User: The target is the antitermination protein from Enterobacterales: MHDMYEVLDRWGAWAAADNSGVDWQPIAAGFKGLLPHGKKIRLQCDDDEGIMIDGCVARLYKYKPDEYELIIAHFVIGISLRSIAKRRRCSDGTIRKQLQTALGFINGVMYMLK

The starting antibody Fv, numbered sequentially along each chain, is: VH: QVQLQESGPGLVKPSETLSLTCTVSGFPIDIYYVHWVRQAPGKGLEWLGVIYPSGRKSYNTPFTSRLTISVDTSKNQFSLKLSSVTAADTAVYYCARLDYKANVHWGQGTLVTVSS VL: EIVLTQSPDFQSVTPKEKVTITCRASQSVSNKLHWYQQKPDQSPKLLIKHANELQSGIPSRFSGSGSGTDFTLTINSLEAEDAATYYCQQRRRGPYTFGQGTKLEIK

Co-folded model of the target and the binder:
């Protein structure tokens, strides 16, 4: 897969659809008042791909917890990049650069796992 | 190298909570997941649920109200709690570690009997 | 929920014969179908993953085929040690499910 945004979007849908979203509660609480209205239907990856990406995202938490929070907030919880930027008191451009860095990290880990 | 060992009480009284621990060693934890399976005496295998590398969980539908699976990463321990047990919950309980390439490592299993 | 139905439930087989066990899924599981062997008082043992990928250390007399909804486990020349119960499992999407099992006995 060459579009990491789409890869994470499908993974995020997979992660959000599970009946045990307890791990996201601290992050969701940090964005109270910015949570999205309703649920958007998104295409999910299959379980094998979801598990692999989930492990890669877990590695991001270990080294870059702020980028991990960004990935969960945007792709799993569905908070807009603009809202995240507002909460963090930084520009939309700063958040987009952080997103690209996080996606690059995840892509690198996925490549090494093959 | 990879080892999983289930532990817990062998006997649980009806209406109480069955509580099991699975201790795992010899694995890098980032891309593996643990599932729980049980097998009633003389019966087939029944999947209970899974915990993913991130700590997310998924439960088999009949168990969603009674089952809790958790992890303590500092101890490499996975836990299962099944509340309000009956004799129908008597089974051998297994934990198993899977990876995204579908490789699997099973624990030895532990028998739990639900009886007065 | 994806239901897996195995056939037959039970088979008594002469050594050296070919054995075929089928697994039918209620909806497509692509190739996410796995086969296990279980002997009495033992944990299940993975034989075949992804419908047709033989596991390391498993004898070449075992093979798997199929995709989508119809899958087959084949034992080309049955050995006495192959007496066991065999299960298929899907892991395409949770909840993961097992077939009801096929018990093989040696005549």
């Amino acid at each position: 897969m060459h579009d990491m945004y789409e890869v994470l979007d499908r993974w995020g849908a997979w992660a959000a659809a599970d009946n045990s979203g307890v791990d996201w509660q601290p992050i969701a609480a940090g964005f109270k008042g910015l949570l999205p209205h309703g649920k958007k239907i998104r295409l999910q990856c299959d379980d094998d791909e979801g598990i692999m990406i989930d492990g890669c995202v877990a590695r991001l938490y270990k080294y870059k917890p702020d980028e991990y929070e960004l990935i969960i907030a945007h792709f799993v919880i569905g908070i807009s990049l603009r809202s995240i930027a507002k909460r963090r008191r930084c520009s939309d451009g700063t958040i987009r650069k952080q997103l690209q860095t996080a996606l690059g990290f995840i892509n690198g880990v996925m490549y090494m796992l093959k | 190298q990879v080892q999983l060992q289930e532990s817990g009480p062998g006997l649980v009284k009806p209406s109480e909570t069955l509580s099991l621990t699975c201790t795992v060693s010899g694995f890098p934890i980032d891309i593996y997941y643990v599932h729980w399976v049980r097998q009633a005496p003389g019966k087939g295998l029944e999947w209970l649920g899974v915990i993913y590398p991130s700590g997310r969980k998924s439960y088999n539908t009949p168990f969603t109200s009674r089952l809790t699976i958790s992890v303590d990463t500092s101890k490499n321990q996975f836990s299962l709690k099944l509340s309000s047990v009956t004799a129908a919950d008597t089974a051998v309980y297994y934990c198993a570690r899977l990876d995204y390439k579908a490789n699997v490592h099973w624990g030895q299993g532990t028998l739990v009997t639900v009886s007065s | 929920e994806i239901v897996l139905t195995q056939s037959p439930d039970f088979q008594s087989v002469t050594p050296k014969e070919k054995v075929t066990i089928t697994c039918r899924a209620s909806q497509s599981v692509s190739n996410k179908l796995h086969w296990y062997q279980q002997k009495p008082d033992q944990s299940p043992k993975l034989l075949i993953k992804h419908a047709n990928e033989l596991q390391s250390g498993i004898p070449s007399r075992f093979s798997g085929s199929g995709s989508g909804t119809d899958f087959t486990l084949t034992i080309n020349s049955l050995e006495a040690e192959d007496a066991a119960t065999y299960y298929c499992q899907q892991r395409r999407r949770g909840p993961y499910t097992f077939g009801q099992g096929t018990k093989l006995e040696i005549k």

All structures and binding outcomes here are computed rather than measured.

What happens with heavy-chain Asp30Tyr in CDR-H1, together with Arg56Trp and Lys57Asn in CDR-H2?

Model: This mutant is predicted to diminish binding, so the starting design stays. Originally, heavy-chain Asp30 forms a salt bridge with target Arg59, Arg56 rests against target Ala15, and Lys57 grazes target Asp18 and Asn19. The mutations remove these heavy-chain charges together, and no reliable pose emerges to show which loss matters.

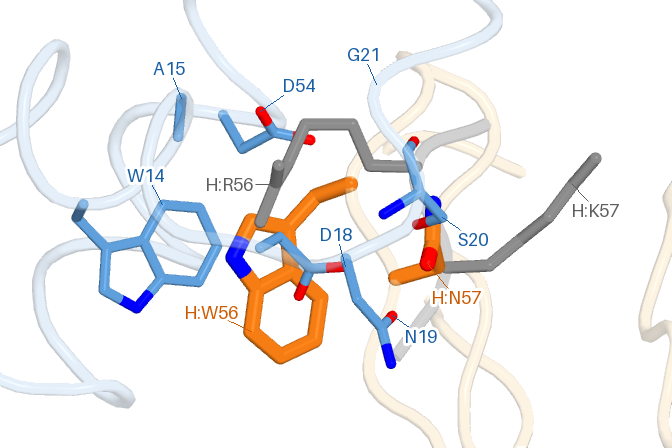
Heavy-chain Arg56Trp and Lys57Asn are overlaid on the earlier pose near target Ala15 and Asp18, with old side chains gray, new ones orange and target residues blue. In every panel, a dashed line is a polar contact in that particular model; only those that persist from model to model count as bonds in the text.

User: What about heavy-chain Lys57Leu alone?

Model: Predicted binding is essentially unchanged, and the mutation is not kept. The leucine lies against target Gly21 with a backbone-to-backbone hydrogen bond, while light-chain Lys32 gains contact with target Asp46. The charge at heavy-chain 57 seems dispensable in this design.

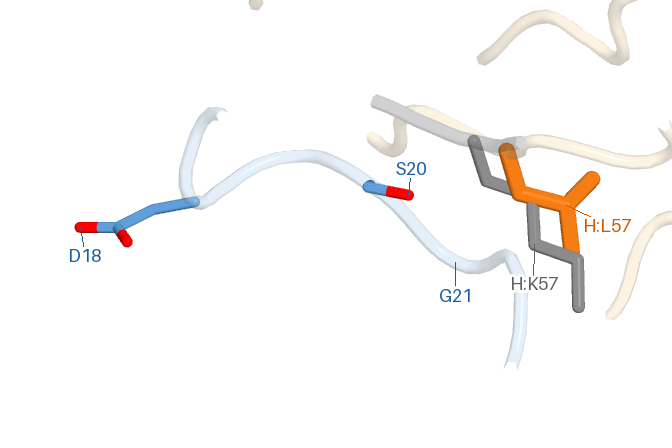
Heavy-chain Lys57Leu is shown with target Asp18, Ser20 and Gly21.

User: And heavy-chain Tyr52Glu and Ser58His in CDR-H2, with light-chain Arg93Tyr in CDR-L3?

Model: Together they are predicted to diminish binding. Heavy-chain Tyr52 normally sits against target Trp14 and Ile51, whereas the other replaced residues only skim the target. A charged glutamate plausibly suits that hydrophobic patch poorly, but the mutant cannot be placed with confidence.

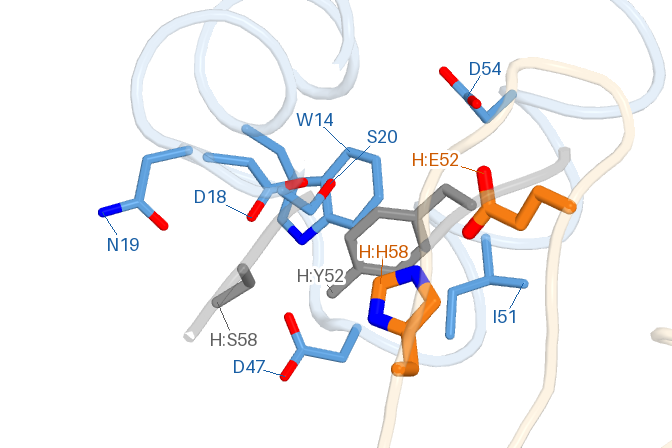
Heavy-chain Tyr52Glu and Ser58His appear with target Trp14, Asp18 and Ile51.

User: How do heavy-chain Gly55Arg in CDR-H2 and light-chain Arg92His in CDR-L3 fare?

Model: The pair is predicted to boost binding and gives the best design so far. Heavy-chain 55 has no consistent target contact before or after. Light-chain Arg92 brushes target Asp46 and Asp47, and the histidine brushes only Asp47. These contacts do not explain the gain.

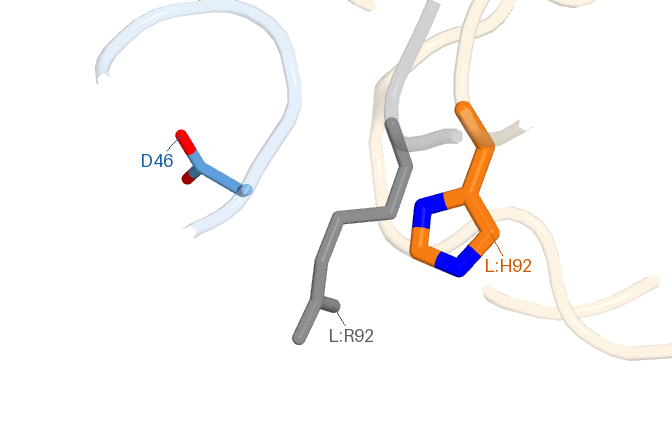
Light-chain Arg92His is drawn beside target Asp46.

User: On that design, what do heavy-chain Ile31Trp, Pro53Tyr and Arg56Ile do?

Model: They are expected to diminish binding. In CDR-H1, the tryptophan covers target Arg59, Val109 and Leu113, where isoleucine hardly reaches Arg59. However, heavy-chain 53 loses its contact with target Gly55. In the best design so far, heavy-chain Arg56 lies against target Trp14, Ala15, Asp23 and Trp24, hydrogen-bonds to the Ala15 backbone and forms a salt bridge with Asp18. Its replacement meets only target Val22. The CDR-H2 losses probably outweigh the added packing.

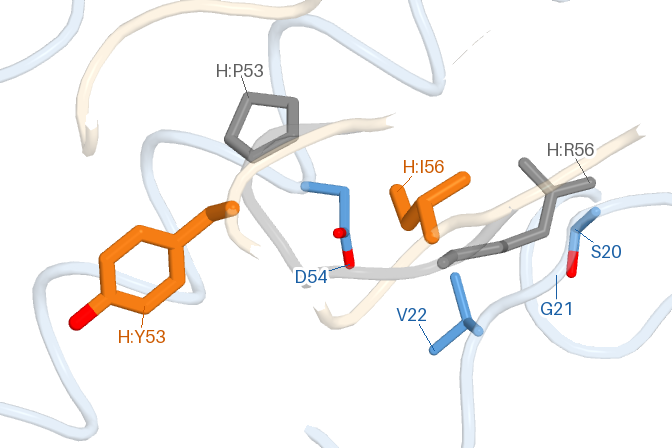
Heavy-chain Arg56Ile and Pro53Tyr appear with target Val22 and Asp54, with the old binder overlaid on the new pose.

User: What comes of heavy-chain Tyr52Ala with Ser58Thr?

Model: Binding is predicted to diminish sharply, and the pose is uncertain. Alanine removes the ring that lies against target Trp14, Ile51 and Asp54, while heavy-chain Ser58 has only glancing contact with target Asp18 and Ser20. The missing ring is the likelier cause, though it is not tested alone.

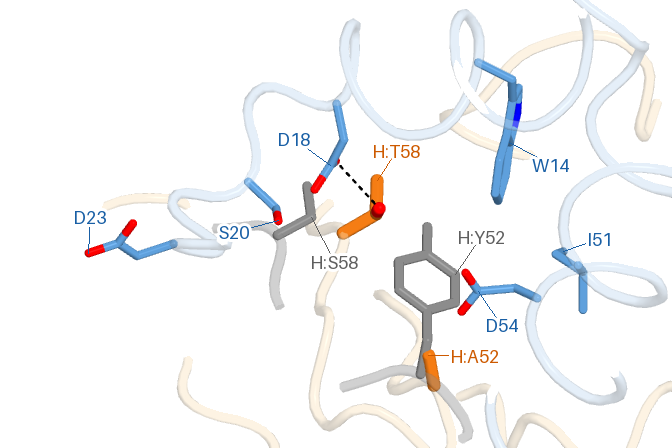
Heavy-chain Tyr52Ala and Ser58Thr are shown with target Trp14, Asp18 and Ile51.

User: What about light-chain Gly94Trp in CDR-L3?

Model: It is predicted to diminish binding. The glycine makes no lasting target contact, and the mutant has no dependable pose. A bulky ring might crowd its neighbours or reshape the loop in this design.

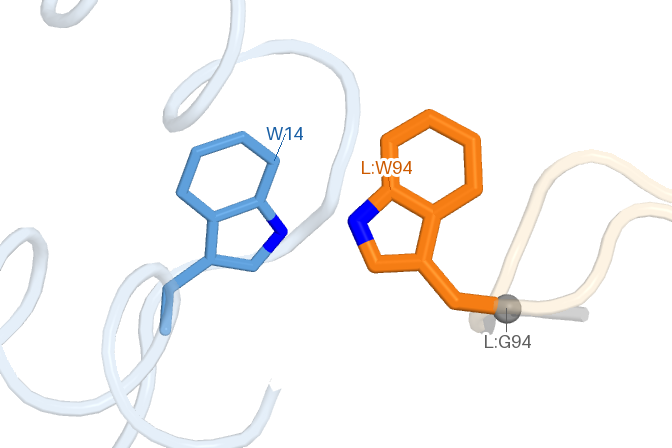
Light-chain Gly94Trp is overlaid on the earlier pose near target Trp14.

User: Suppose heavy-chain Ile31Asp joins Tyr52Ala and Ser58Thr?

Model: Predicted binding diminishes, though less severely than without Ile31Asp. Heavy-chain Asp31 forms a salt bridge with target Lys62, Thr58 hydrogen-bonds to target Asp18, and light-chain Arg93 pairs with target Asp47. Heavy-chain Ala52 merely grazes target Asp54, so the polar gains seem to compensate only partly for the lost aromatic packing.

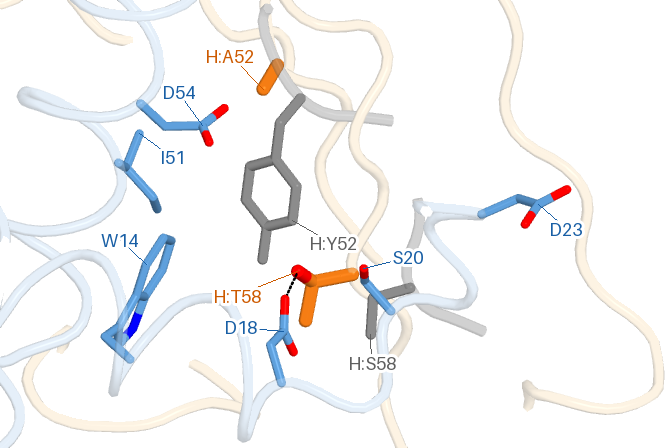
Heavy-chain Ser58Thr and Tyr52Ala appear with target Asp18, Ile51 and Asp54.

User: How about heavy-chain Tyr33Trp in CDR-H1, with Pro53Ser and Ser54Arg in CDR-H2?

Model: This combination is predicted to diminish binding. Tryptophan preserves the tyrosine's contact with target Ile51, but the proline's packing against target Gly55 and the original serine's hydrogen bonds to target Asp54 disappear. Heavy-chain Tyr52 and Arg56 also lose target Trp14 and Ala15, respectively. CDR-H2 appears to be unseated, despite a new salt bridge between heavy-chain Asp30 and target Arg59.

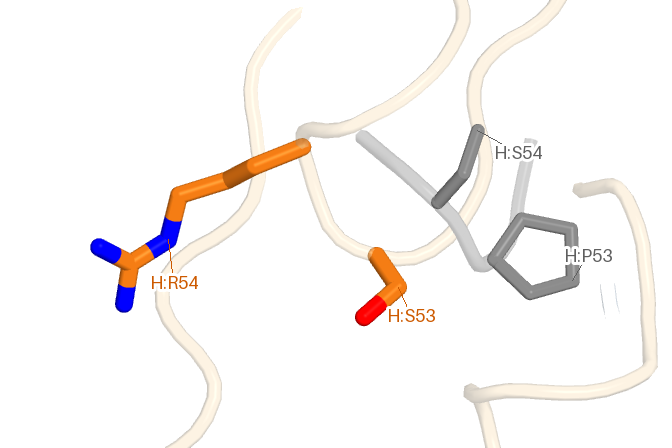
Heavy-chain Ser54Arg and Pro53Ser are shown with the old binder overlaid on the new pose and no target residue close enough to draw.

User: And heavy-chain Tyr33Leu, Ser54Arg and Arg56Lys?

Model: The prediction is diminished binding, with no trustworthy pose. The original residues engage target Ile51, Asp54 and the patch around Trp14, respectively. Arginine may be too large for the serine's site, and lysine keeps its predecessor's charge without the flat, hydrogen-bonding guanidinium group. Their effects cannot be separated.

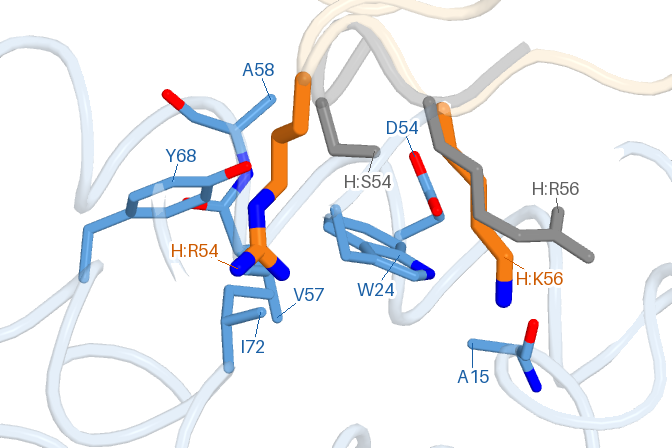
Heavy-chain Ser54Arg and Arg56Lys are overlaid on the earlier pose near target Ala15, Trp24 and Asp54.

User: What do heavy-chain Asp30Asn, Lys57Thr and, in CDR-H3, Ala102Ser do?

Model: They diminish predicted binding. Heavy-chain 30 loses its current salt bridge with target Lys62, and heavy-chain 57 loses backbone hydrogen bonds to target Ser20 and Asp23. CDR-H2 also gives up contact with target Gly55 and Trp24. New links from heavy-chain Ser102 to target Asp48 and from heavy-chain Arg56 to target Asp54 apparently fall short of compensating.

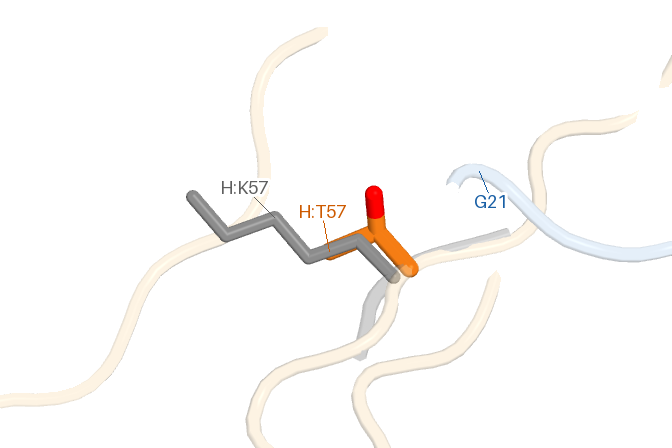
Heavy-chain Lys57Thr appears near target Gly21, with the old binder overlaid on the new pose.

User: What about heavy-chain Ser54Thr alone?

Model: It is predicted to boost binding and joins the best design so far. Threonine retains the backbone and side-chain hydrogen bonds to target Asp54 and adds packing against target Trp24, Asp54, Val57 and Ala58. Its extra methyl group likely fills a small hollow, a benefit that survives heavy-chain Arg56 losing its hydrogen bond to target Ala15.

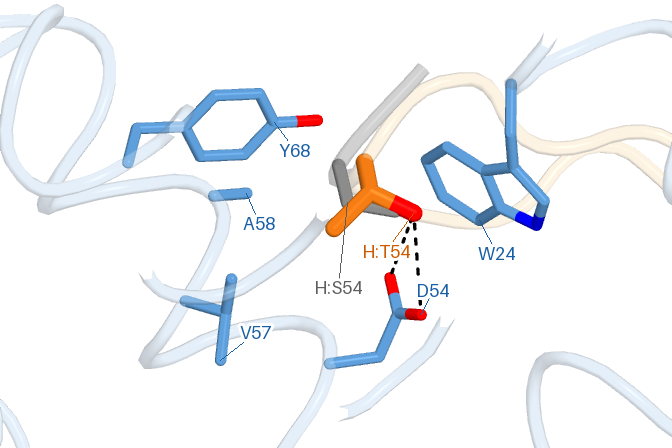
Heavy-chain Ser54Thr is shown among target Trp24, Asp54, Val57 and Ala58.

User: How do heavy-chain Tyr100Asn in CDR-H3 and light-chain Tyr96Phe in CDR-L3 compare?

Model: Binding is expected to diminish. Heavy-chain 100 keeps contact with target Met52 but loses both packing against target Leu113 and a hydrogen bond to its backbone. Light-chain Phe96 still touches target Asp47 but lacks the hydroxyl to hydrogen-bond with it. Either loss could be responsible.

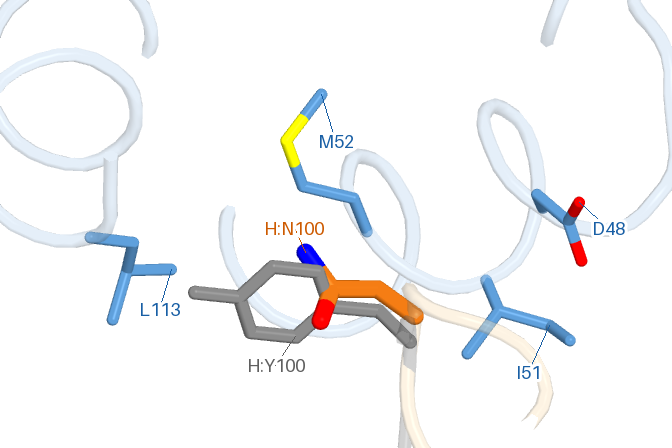
Heavy-chain Tyr100Asn is drawn with target Met52 and Leu113.

User: What about heavy-chain Ala102Phe with light-chain Gln55Leu and Gly94Trp?

Model: This mutant is predicted to diminish binding greatly. None of the original residues contacts the target steadily. Heavy-chain Phe102 now reaches target Asp48 and Glu49, and light-chain Trp94 meets target Asp47 and Ile51, while Leu55 in CDR-L2 stays unengaged. The pose shifts, and heavy-chain Thr54 loses its backbone hydrogen bond to target Asp54. The added bulk may pry the interface out of position.

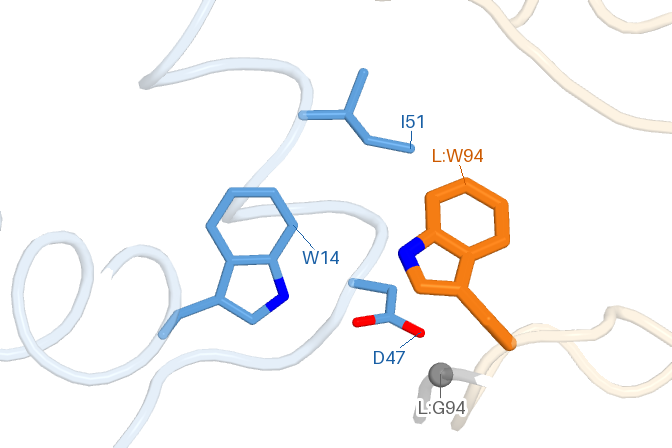
Light-chain Gly94Trp appears with target Trp14, Asp47 and Ile51.

User: And heavy-chain Tyr33Thr and Ala102Phe with light-chain Gly94Trp?

Model: These are predicted to boost binding, and all are carried forward. Heavy-chain Thr33 scarcely reaches target Ile51, while Phe102 settles against target Ile51 and Asp48. Light-chain Trp94 only skims target Asp18 and Asp47. Light-chain His50 gains packing against target Asp48, although heavy-chain Tyr100 loses target Met52 and its hydrogen bond to Leu113.

Shrinking heavy-chain 33 may make room for the new rings. The previous mutant also differs at light-chain 55, however, so Tyr33Thr cannot take sole credit.

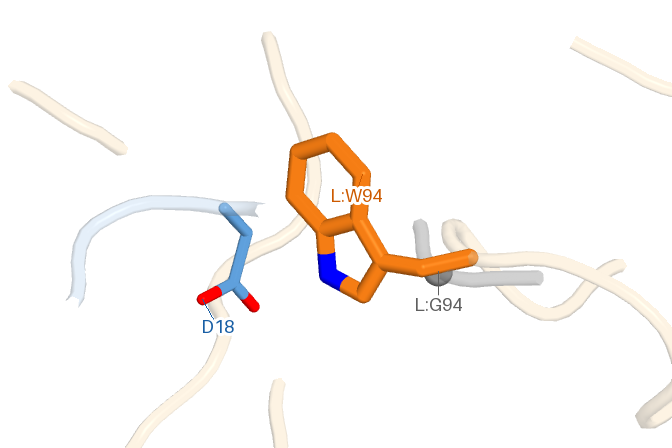
Light-chain Gly94Trp is shown near target Asp18.

User: From there, what do heavy-chain Arg56Leu and Val104Met do?

Model: Predicted binding diminishes steeply. Leucine touches target Trp14, Ala15 and Val22 but cannot reproduce the arginine's salt bridge with target Asp18 or its hydrogen bonds to the Trp14 and Ala15 backbone. Heavy-chain Asp30 also loses its pairing with target Lys62. Position 104 in CDR-H3 has no stable target contact either way.

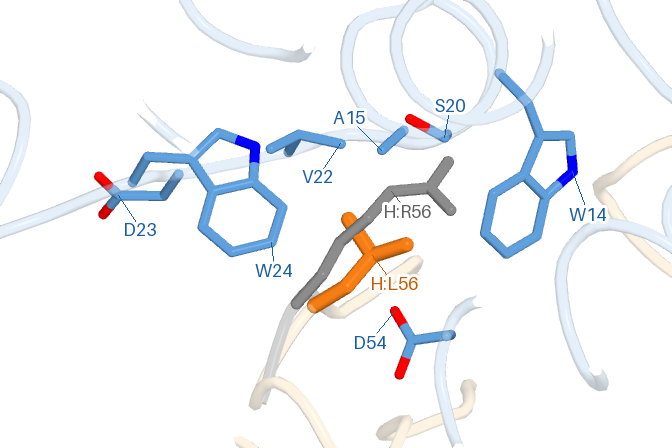
Heavy-chain Arg56Leu appears with target Trp14, Ala15 and Val22.

User: What does heavy-chain Arg56Leu do by itself?

Model: It too is predicted to diminish binding greatly, so arginine stays. Leucine still lies against target Trp14, Ala15 and Trp24, but the salt bridge and hydrogen bonds are gone. This suggests that the site needs the arginine's polar tip as well as its packing.

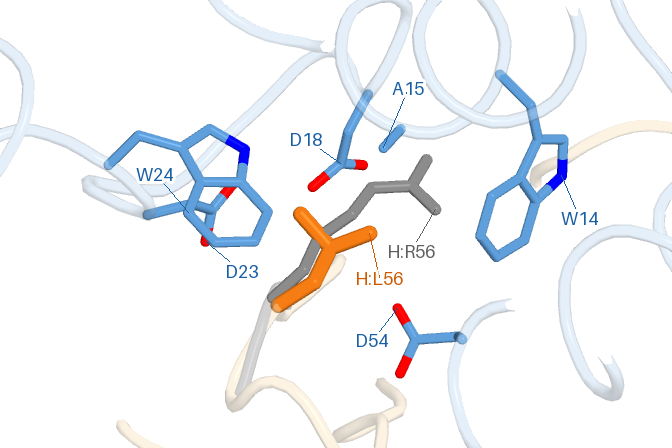
Heavy-chain Arg56Leu is drawn with target Trp14, Ala15, Asp18 and Trp24.

User: Which design is best overall?

Model: It carries heavy-chain Tyr33Thr, Ser54Thr, Gly55Arg and Ala102Phe, with light-chain Arg92His and Gly94Trp. Together these are predicted to boost binding greatly over the start, with a confidently modelled interface.

Its sequence is: VH: QVQLQESGPGLVKPSETLSLTCTVSGFPIDIYTVHWVRQAPGKGLEWLGVIYPTRRKSYNTPFTSRLTISVDTSKNQFSLKLSSVTAADTAVYYCARLDYKFNVHWGQGTLVTVSS VL: EIVLTQSPDFQSVTPKEKVTITCRASQSVSNKLHWYQQKPDQSPKLLIKHANELQSGIPSRFSGSGSGTDFTLTINSLEAEDAATYYCQQRHRWPYTFGQGTKLEIK

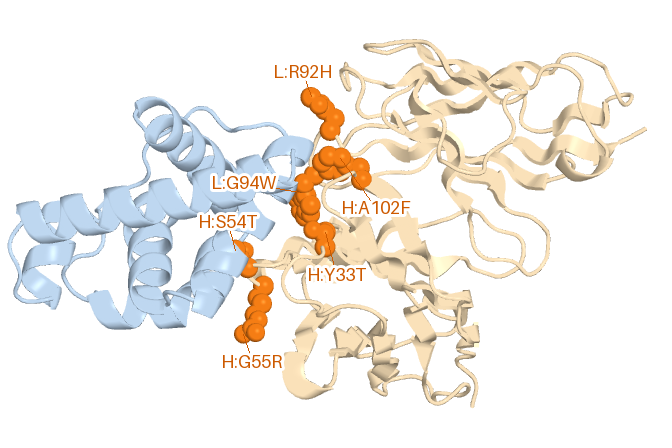
The whole final complex shows the target in pale blue and the binder in pale orange, with side chains that differ from the start as orange spheres.

User: What does this target want from a binder?

Model: The predictions favor a closely fitted CDR-H2. The clearest evidence is for arginine at heavy-chain 56, engaging target Asp18 and the backbone of Trp14 and Ala15, and threonine at heavy-chain 54, hydrogen-bonding to target Asp54 while touching Val57 and Ala58. Combined mutations also support an aromatic ring at heavy-chain 52 against target Trp14 and Ile51, and proline at heavy-chain 53 against target Gly55.

In CDR-H3, they favor Tyr100 against target Leu113 and Phe102 against target Asp48 and Ile51, the latter alongside a small residue at heavy-chain 33. The target's acidic stretch from Asp46 to Asp48 is met by positive or hydrogen-bonding side chains at light-chain Lys32, His50 and Tyr96, while heavy-chain Asp30 pairs with target Lys62.

The predictions disfavor hydrophobic replacements at heavy-chain 56 and, less certainly, a long charged residue at heavy-chain 54 or loss of the rings at heavy-chain 52 and 100. They also caution against adding bulk without room for it: light-chain Trp94 accompanies a predicted gain only when heavy-chain Thr33 and Phe102 come with it.